Mutating a nanobody against a Thermofilum nucleotidyltransferase domain protein

The target is a polymerase beta nucleotidyltransferase domain-containing protein from Thermofilum sp., and the binder is a nanobody of 113 residues.

Target sequence: MDREILKIIRNSILDVAERYNIEIDRIILFGSRARGDHREDSDWDILIIVRDFYGKRVLDDFWLDVKRKLVGEGIISEILVVDREKYERYRHLTGFVYYWAEKEGILVT

Starting nanobody: QVQLQESGGGLVQAGGSLRLSCAASGNTSGAPIMGWYRQAPGKEREFVAAISIGGTTVYADSVKGRFTISRDNAKNTVYLQMNSLKPEDTAVYYCASLQYGYWGQGTQVTVSS

In silico complex, binder last:
Amino acid sequence: MDREILKIIRNSILDVAERYNIEIDRIILFGSRARGDHREDSDWDILIIVRDFYGKRVLDDFWLDVKRKLVGEGIISEILVVDREKYERYRHLTGFVYYWAEKEGILVT
Amino acid sequence: QVQLQESGGGLVQAGGSLRLSCAASGNTSGAPIMGWYRQAPGKEREFVAAISIGGTTVYADSVKGRFTISRDNAKNTVYLQMNSLKPEDTAVYYCASLQYGYWGQGTQVTVSS
Repeated sequence: MDREILKIIRNSILDVAERYNIEIDRIILFGSRARGDHREDSDWDILIIVRDFYGKRVLDDFWLDVKRKLVGEGIISEILVVDREKYERYRHLTGFVYYWAEKEGILVT
Repeated sequence: QVQLQESGGGLVQAGGSLRLSCAASGNTSGAPIMGWYRQAPGKEREFVAAISIGGTTVYADSVKGRFTISRDNAKNTVYLQMNSLKPEDTAVYYCASLQYGYWGQGTQVTVSS
């Protein structure tokens, strides 16, 4: 069941990204659902790694439209958006969520 | 408590069509993603199709182009239109609420050659 829901999440993110001409590098499920210790009502914690920095306004608008799309699908989510350069810079530092997404996350795409 | 009631199963000849229905009752605001799974004798339960409350659909490769999932949100009912049926589609079909892991009782679909 989680696999099928993740396909809906993936398709929703890719549809919004196409509208913004944003290239997705990776989508990572993290948090309790990736660890397998979640409740049925737990949020879907999603890290979206975009290929380039498209500017703060563009990425904020993209984040908002992804959030709106997933709400419309009935999916309660926590969405983080980061460009690939920033992800690679910080993914080894334990104070950043990128570390835990790298270590415990499930690649969605 | 969400209850899922399936209907529309039966016996059909290969190449024929069936339409399955699944009515959700109880606290149905908690069934935003619904779908169909199937289980043939001696096989594991497998995914068939799912639809979100927003209308986004997902299909197993084995049924793409032949099966169509749809929903009527006002009736809290999900449908599976099954066309061009094959003997390998023979299974018990289960309605599911994917986010909360609720299952219907199952409905038998038998496709004869």

Numbering runs sequentially along each chain and follows no antibody scheme. All structures and outcomes are computed, not measured, with each effect inferred by comparing predicted interfaces.

The starting nanobody sits on the target's N-terminus and first helix, and on a second helix where it ends in a loop (Gly72 to Ile75). In CDR1, Pro32 rests on target Gly74, and Ile33 lies against target Ile5, Ile8 and Ile75. In CDR2, Ser52 and Thr56 hydrogen-bond to target Glu73, Ile53 leans on that glutamate, Gly54 bonds to target Gly72, and Val58 meets target Lys7 and Ile8. Leu98 of CDR3 covers target Met1, Glu4 and Ile5, while framework residues Tyr37, Phe47 and Trp103 gather around the first two of these. Each candidate is made from the baseline, the best design so far, and compared with it.

Candidate 1. In the Ser52→Asp variant, the predicted interaction with the target is greatly weakened. Ser52 lies against target Glu73 and hydrogen-bonds to it, whereas the variant cannot be placed reliably on the target. A larger side chain that brings one carboxylate up to another is a likely cause. Serine stays.

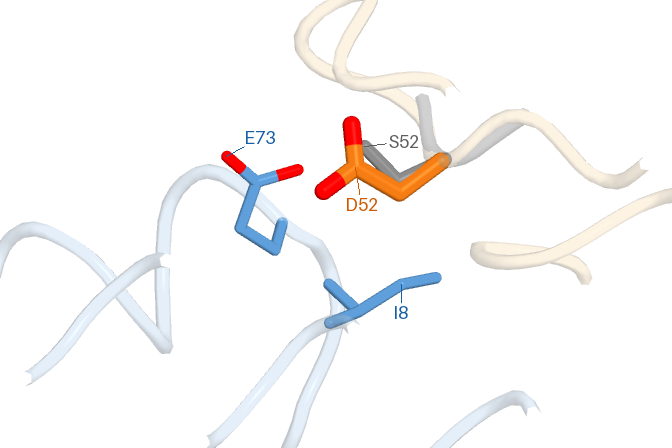
Ser52→Asp is overlaid on the earlier pose near target Ile8 and Glu73, with the old side chain gray, the new one orange and target residues blue. Each close-up shows one of several predicted models, with close polar atoms joined by dashes; a bond that most other predictions lack is treated as absent in the text.

Candidate 2. As a result of Ser97→Tyr, much of the predicted affinity is lost. Ser97 in CDR3 only grazes target Met1, yet tyrosine leaves the binding arrangement uncertain. The contacts do not explain this, although the ring may crowd the nanobody's own loops. The mutation is dropped.

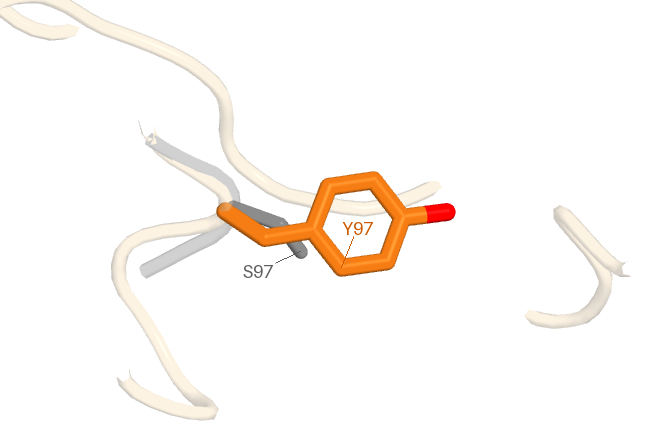
Ser97→Tyr is overlaid on the earlier pose, with no target residue near enough to draw.

Candidate 3. The takeaway for Thr56→Ser is that predicted binding improves. Threonine at this CDR2 position touches target Ile8 and hydrogen-bonds to target Glu73. Serine, a methyl group smaller, gives up the Ile8 contact but keeps the bond, suggesting that the hydroxyl is useful and the methyl fits awkwardly. This candidate becomes the baseline.

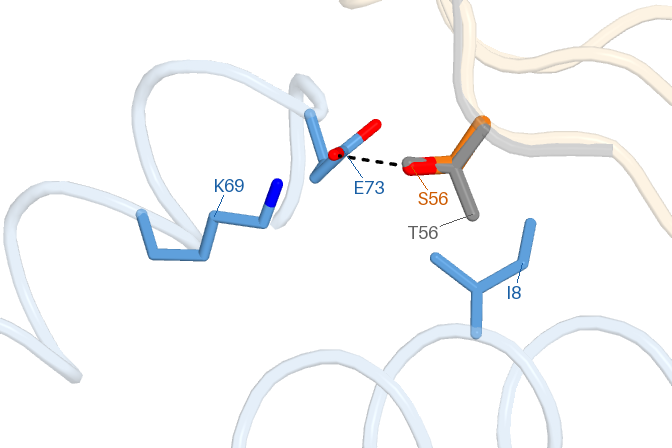
Thr56→Ser is shown with target Ile8, Lys69 and Glu73.

Candidate 4. The Gly54→Leu variant loses much of its computed affinity. Glycine's backbone bond to the backbone of target Gly72 gives way to packing against target Gly72 and Glu73, with a backbone bond to the latter. Binder Ser52 gains contact with target Ile8, and binder Gln99 with target Ile5 and Gly74, but Ser56 loses its bond to Glu73. These mixed changes offer no clear explanation, and the baseline stands.

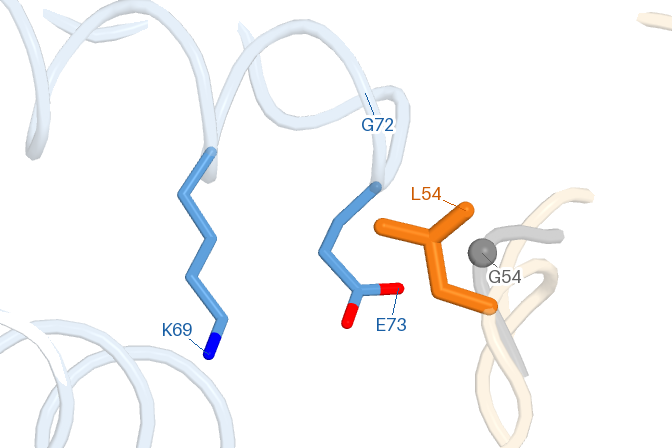
Gly54→Leu is shown with target Lys69, Gly72 and Glu73.

Candidate 5. Following Gln99→Leu, the nanobody is expected to bind far less tightly. Gln99 in CDR3 only brushes target Ile5, Glu40 and Gly74, and the leucine variant has no dependable placement. Such faint contacts do not account for so large a loss. Glutamine is retained.

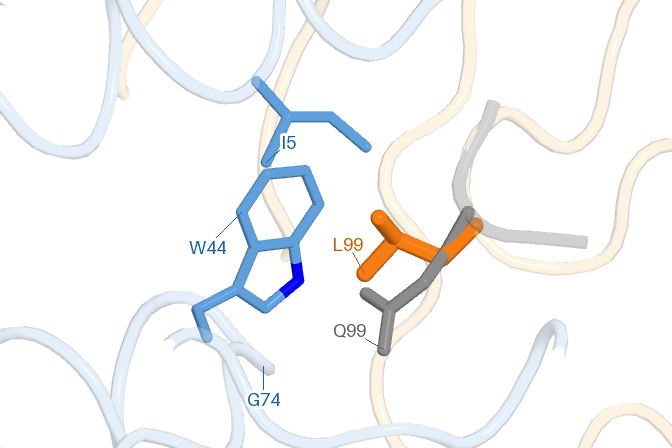
Gln99→Leu is overlaid on the earlier pose near target Ile5, Trp44 and Gly74.

Candidate 6. Predicted affinity after Leu98→Ser is sharply reduced. Leucine spans target Met1, Glu4 and Ile5, and with serine no convincing complex emerges. A short polar side chain probably leaves this largely nonpolar patch uncovered. The baseline keeps leucine.

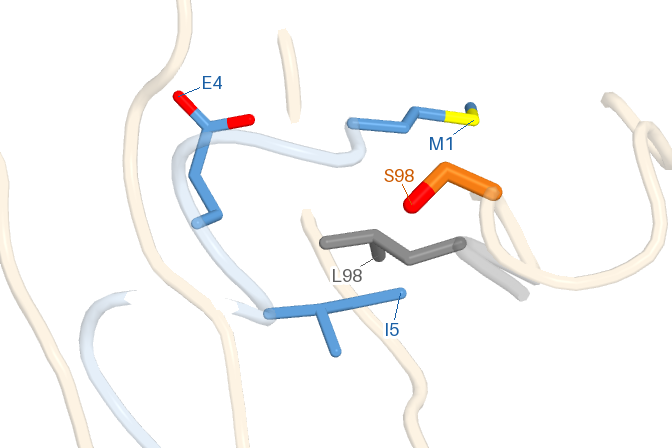
Leu98→Ser is overlaid on the earlier pose near target Met1, Glu4 and Ile5.

Candidate 7. In the Ile33→His variant, the modelled interaction is much weaker. Ile33 nestles among target Ile5, Ile8 and Ile75, while the variant's position on the target is uncertain. A flat, polar imidazole is presumably a poor partner for this aliphatic cluster, and isoleucine stays.

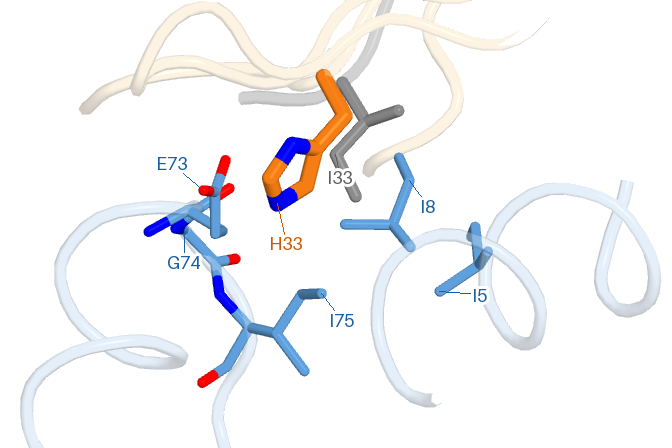
Ile33→His is overlaid on the earlier pose near target Ile5, Ile8 and Glu73 to Ile75.

Candidate 8. With Ser52→His + Gly54→Lys + Gly55→Arg, a great deal of predicted affinity is lost. In the baseline, Ser52 bonds to target Glu73, Gly54 bonds to target Gly72, and Gly55 skims Glu73. The variant finds no reliable fit. Positive charge might suit the glutamate, but the added bulk may overwhelm this tight CDR2 turn. No one mutation can be blamed, and none is kept.

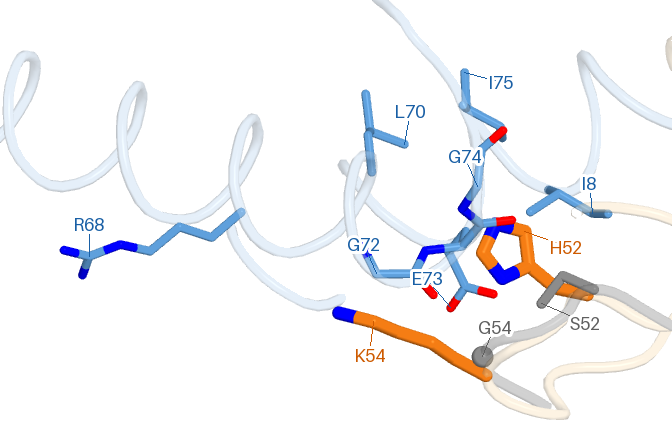
Gly54→Lys and Ser52→His are overlaid on the earlier pose near target residues including Ile8, Gly72 and Glu73.

Candidate 9. For Ile53→Arg + Gly55→Asp + Tyr100→Ala, predicted binding deteriorates severely. Beforehand, Ile53 rests on target Glu73, Gly55 lies at its edge, and Tyr100 in CDR3 contacts target Glu40 and Asp41. Afterward, the complex is too uncertain to describe. Repulsion between binder Asp55 and target Glu73 is plausible, as is lost packing, but the effects cannot be separated. The baseline is unchanged.

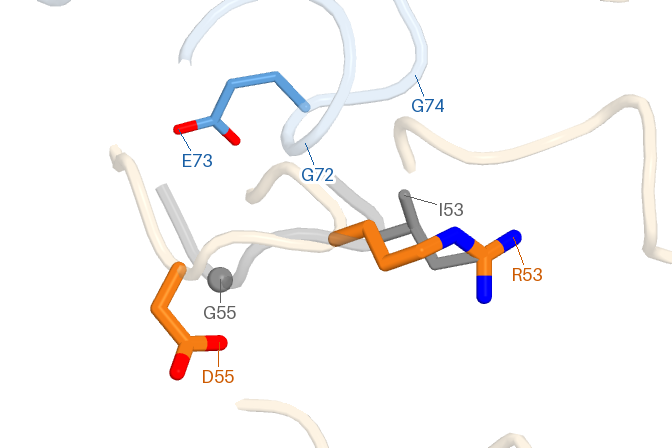
Ile53→Arg and Gly55→Asp are shown with target Gly72, Glu73 and Gly74.

Candidate 10. The Pro32→His + Gly54→Leu + Tyr100→Gln variant gains predicted affinity. His32 keeps proline's contact with target Gly74 and also reaches Glu73. Leu54 exchanges glycine's bond to target Gly72 for a backbone bond to Glu73, and lies against both. Gln100 retains only a glancing contact with target Glu40, where tyrosine met Glu40 and Asp41. Elsewhere, binder Ser52 shifts its packing from target Glu73 to Ile8, binder Ser56 moves its bond from Glu73 to target Asn11, and binder Gln99 bonds to the backbone of target Gly74. Since Gly54→Leu alone is unfavorable, its companions appear to accommodate or outweigh it, though neither can be credited separately. All three enter the baseline.

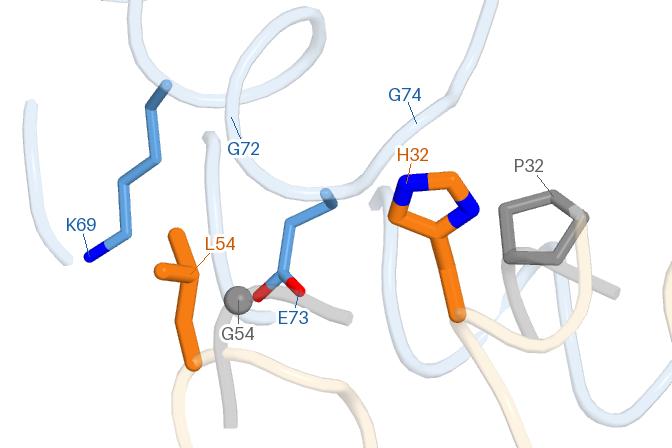
Gly54→Leu and Pro32→His are shown with target Lys69 and Gly72 to Gly74.

Candidate 11. Following Leu98→Ala, the nanobody is predicted to bind much less tightly. Without leucine across target Met1, Glu4 and Ile5, its placement again becomes doubtful. Alanine is nonpolar, so this result and the serine result together point to lost side-chain volume. Leucine remains.

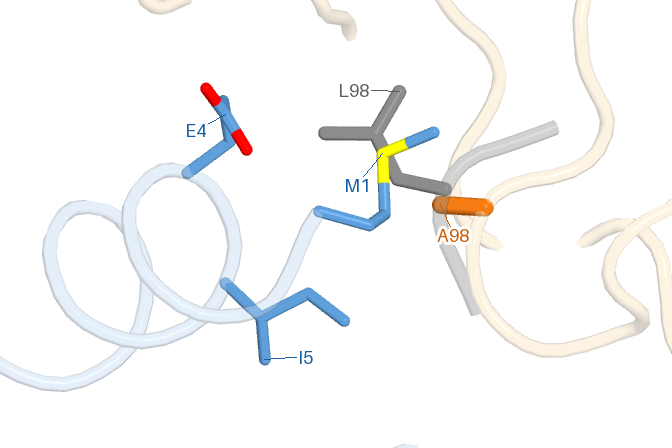
Leu98→Ala is shown with target Met1, Glu4 and Ile5.

Candidate 12. Computed affinity after Leu98→Ile is greatly reduced. Isoleucine still meets target Met1 and Ile5 but loses Glu4, and binder Ile33 parts from target Ile5. The two side chains are isomers, so shape seems to matter as well as size, with branching next to the backbone fitting less well. The mutation is discarded.

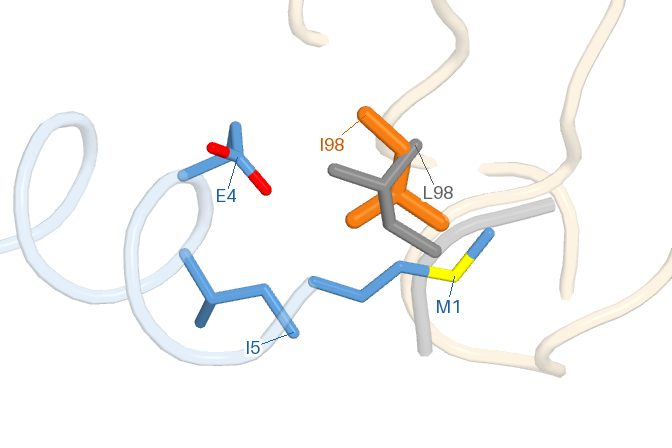
Leu98→Ile is shown with target Met1, Glu4 and Ile5.

Candidate 13. In the Ser56→Thr variant, the predicted interaction is greatly weakened. Serine's bond to target Asn11 is replaced by one to Glu73 and by packing against target Ile8 and Asn11. Binder Tyr37 gains packing with target Glu4, while binder Ser52 loses its hold on Ile8. Serine is thus preferred in both backgrounds, perhaps because the methyl group crowds the helix, and it stays.

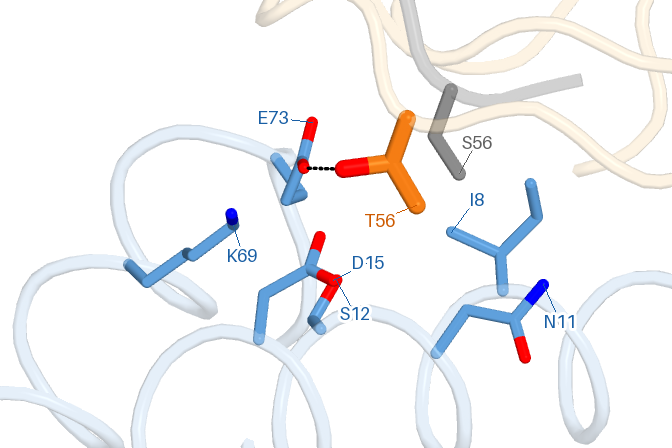
Ser56→Thr is shown with target residues including Ile8, Asn11 and Glu73.

Candidate 14. As a result of Leu98→Tyr, predicted affinity falls steeply. Leucine's fit over target Met1, Glu4 and Ile5 gives way to an unresolved binding arrangement. The long, rigid phenol probably exceeds the available space. The baseline keeps Leu98.

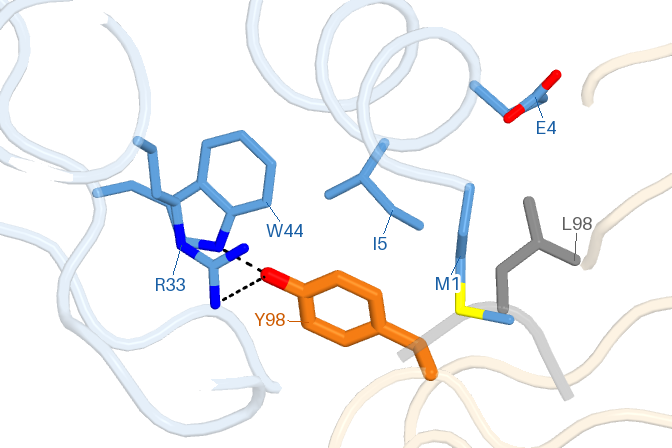
Leu98→Tyr is shown with target Met1, Glu4, Ile5, Arg33 and Trp44.

Candidate 15. The takeaway for Ser52→Lys is that modelled binding deteriorates badly. Ser52 here touches target Ile8 and bonds to target Glu73, whereas the lysine variant cannot be positioned with confidence. Since either charge fares poorly, limited room is a better common explanation than repulsion alone. Serine is retained.

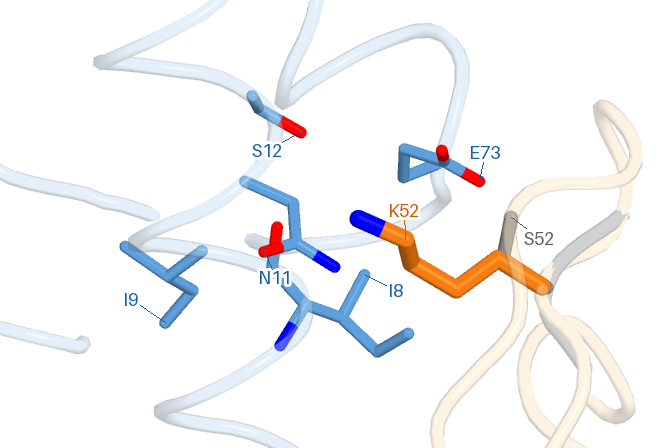
Ser52→Lys is overlaid on the earlier pose near target residues including Ile8, Asn11 and Glu73.

Candidate 16. The Gln99→Leu variant of the current baseline gains predicted affinity. Glutamine's bond to the backbone of target Gly74 is replaced by packing against target Ile5 and Gly74, although binder Ile33 loses contact with Ile5. The same mutation is strongly unfavorable in candidate 5, so the mutations of candidate 10 presumably bring this position to where a nonpolar side chain is useful. It is carried forward.

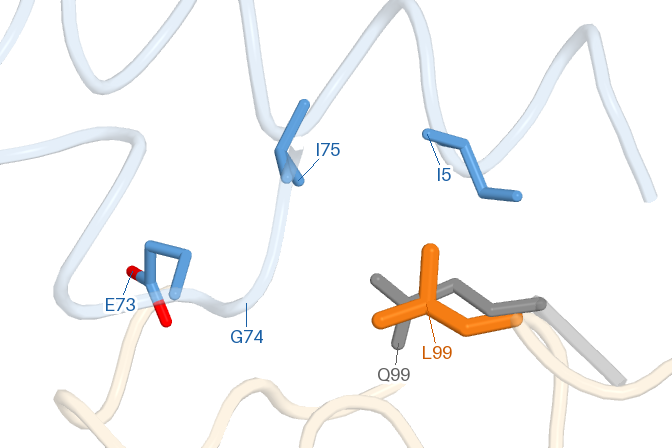
Gln99→Leu is shown with target Ile5, Glu73, Gly74 and Ile75.

The best design overall is candidate 16, which differs from the start by Pro32→His + Gly54→Leu + Thr56→Ser + Gln99→Leu + Tyr100→Gln. Its predicted binding is far better than that of the starting nanobody, and its interface is modelled with confidence.

Final nanobody: QVQLQESGGGLVQAGGSLRLSCAASGNTSGAHIMGWYRQAPGKEREFVAAISILGSTVYADSVKGRFTISRDNAKNTVYLQMNSLKPEDTAVYYCASLLQGYWGQGTQVTVSS

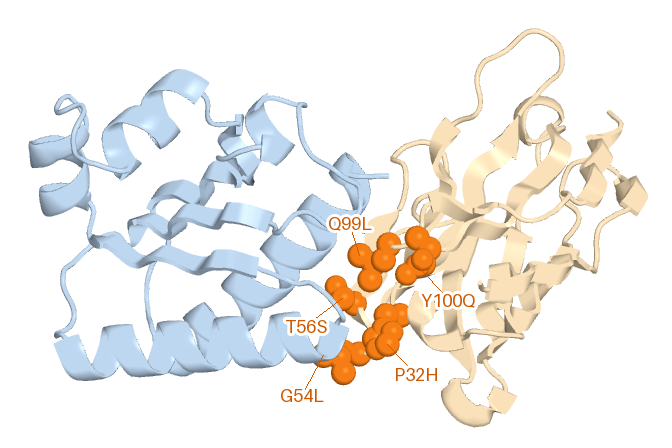
The final complex shows the target in pale blue and the binder in pale orange, with side chains that differ from the start as orange spheres.

The predictions favor a binder that covers the target's nonpolar patch with closely fitting aliphatic side chains. Binder position 98 prefers leucine over target Met1, Glu4 and Ile5, and position 33 prefers isoleucine to histidine beside target Ile8 and Ile75. Binder Tyr37, Phe47 and Trp103 support the contact around target Met1 and Glu4, while binder Val58 meets target Lys7 and the Thr57 backbone bonds to target Asn11, though these five positions are untested.

For the polar contacts, the predictions favor small hydroxyl side chains, with binder Ser52 bonding to target Glu73 and Ser56 to target Asn11. Binder His32 and Leu54, which cover target Gly72 to Gly74, are favored as a set with Gln100, and Leu99 helps only in that background. The changes to avoid are larger or charged residues at 52, threonine at 56, tyrosine at 97, smaller, beta-branched or aromatic residues at 98, Leu54 on its own, and combinations that load the CDR2 turn with bulk and charge.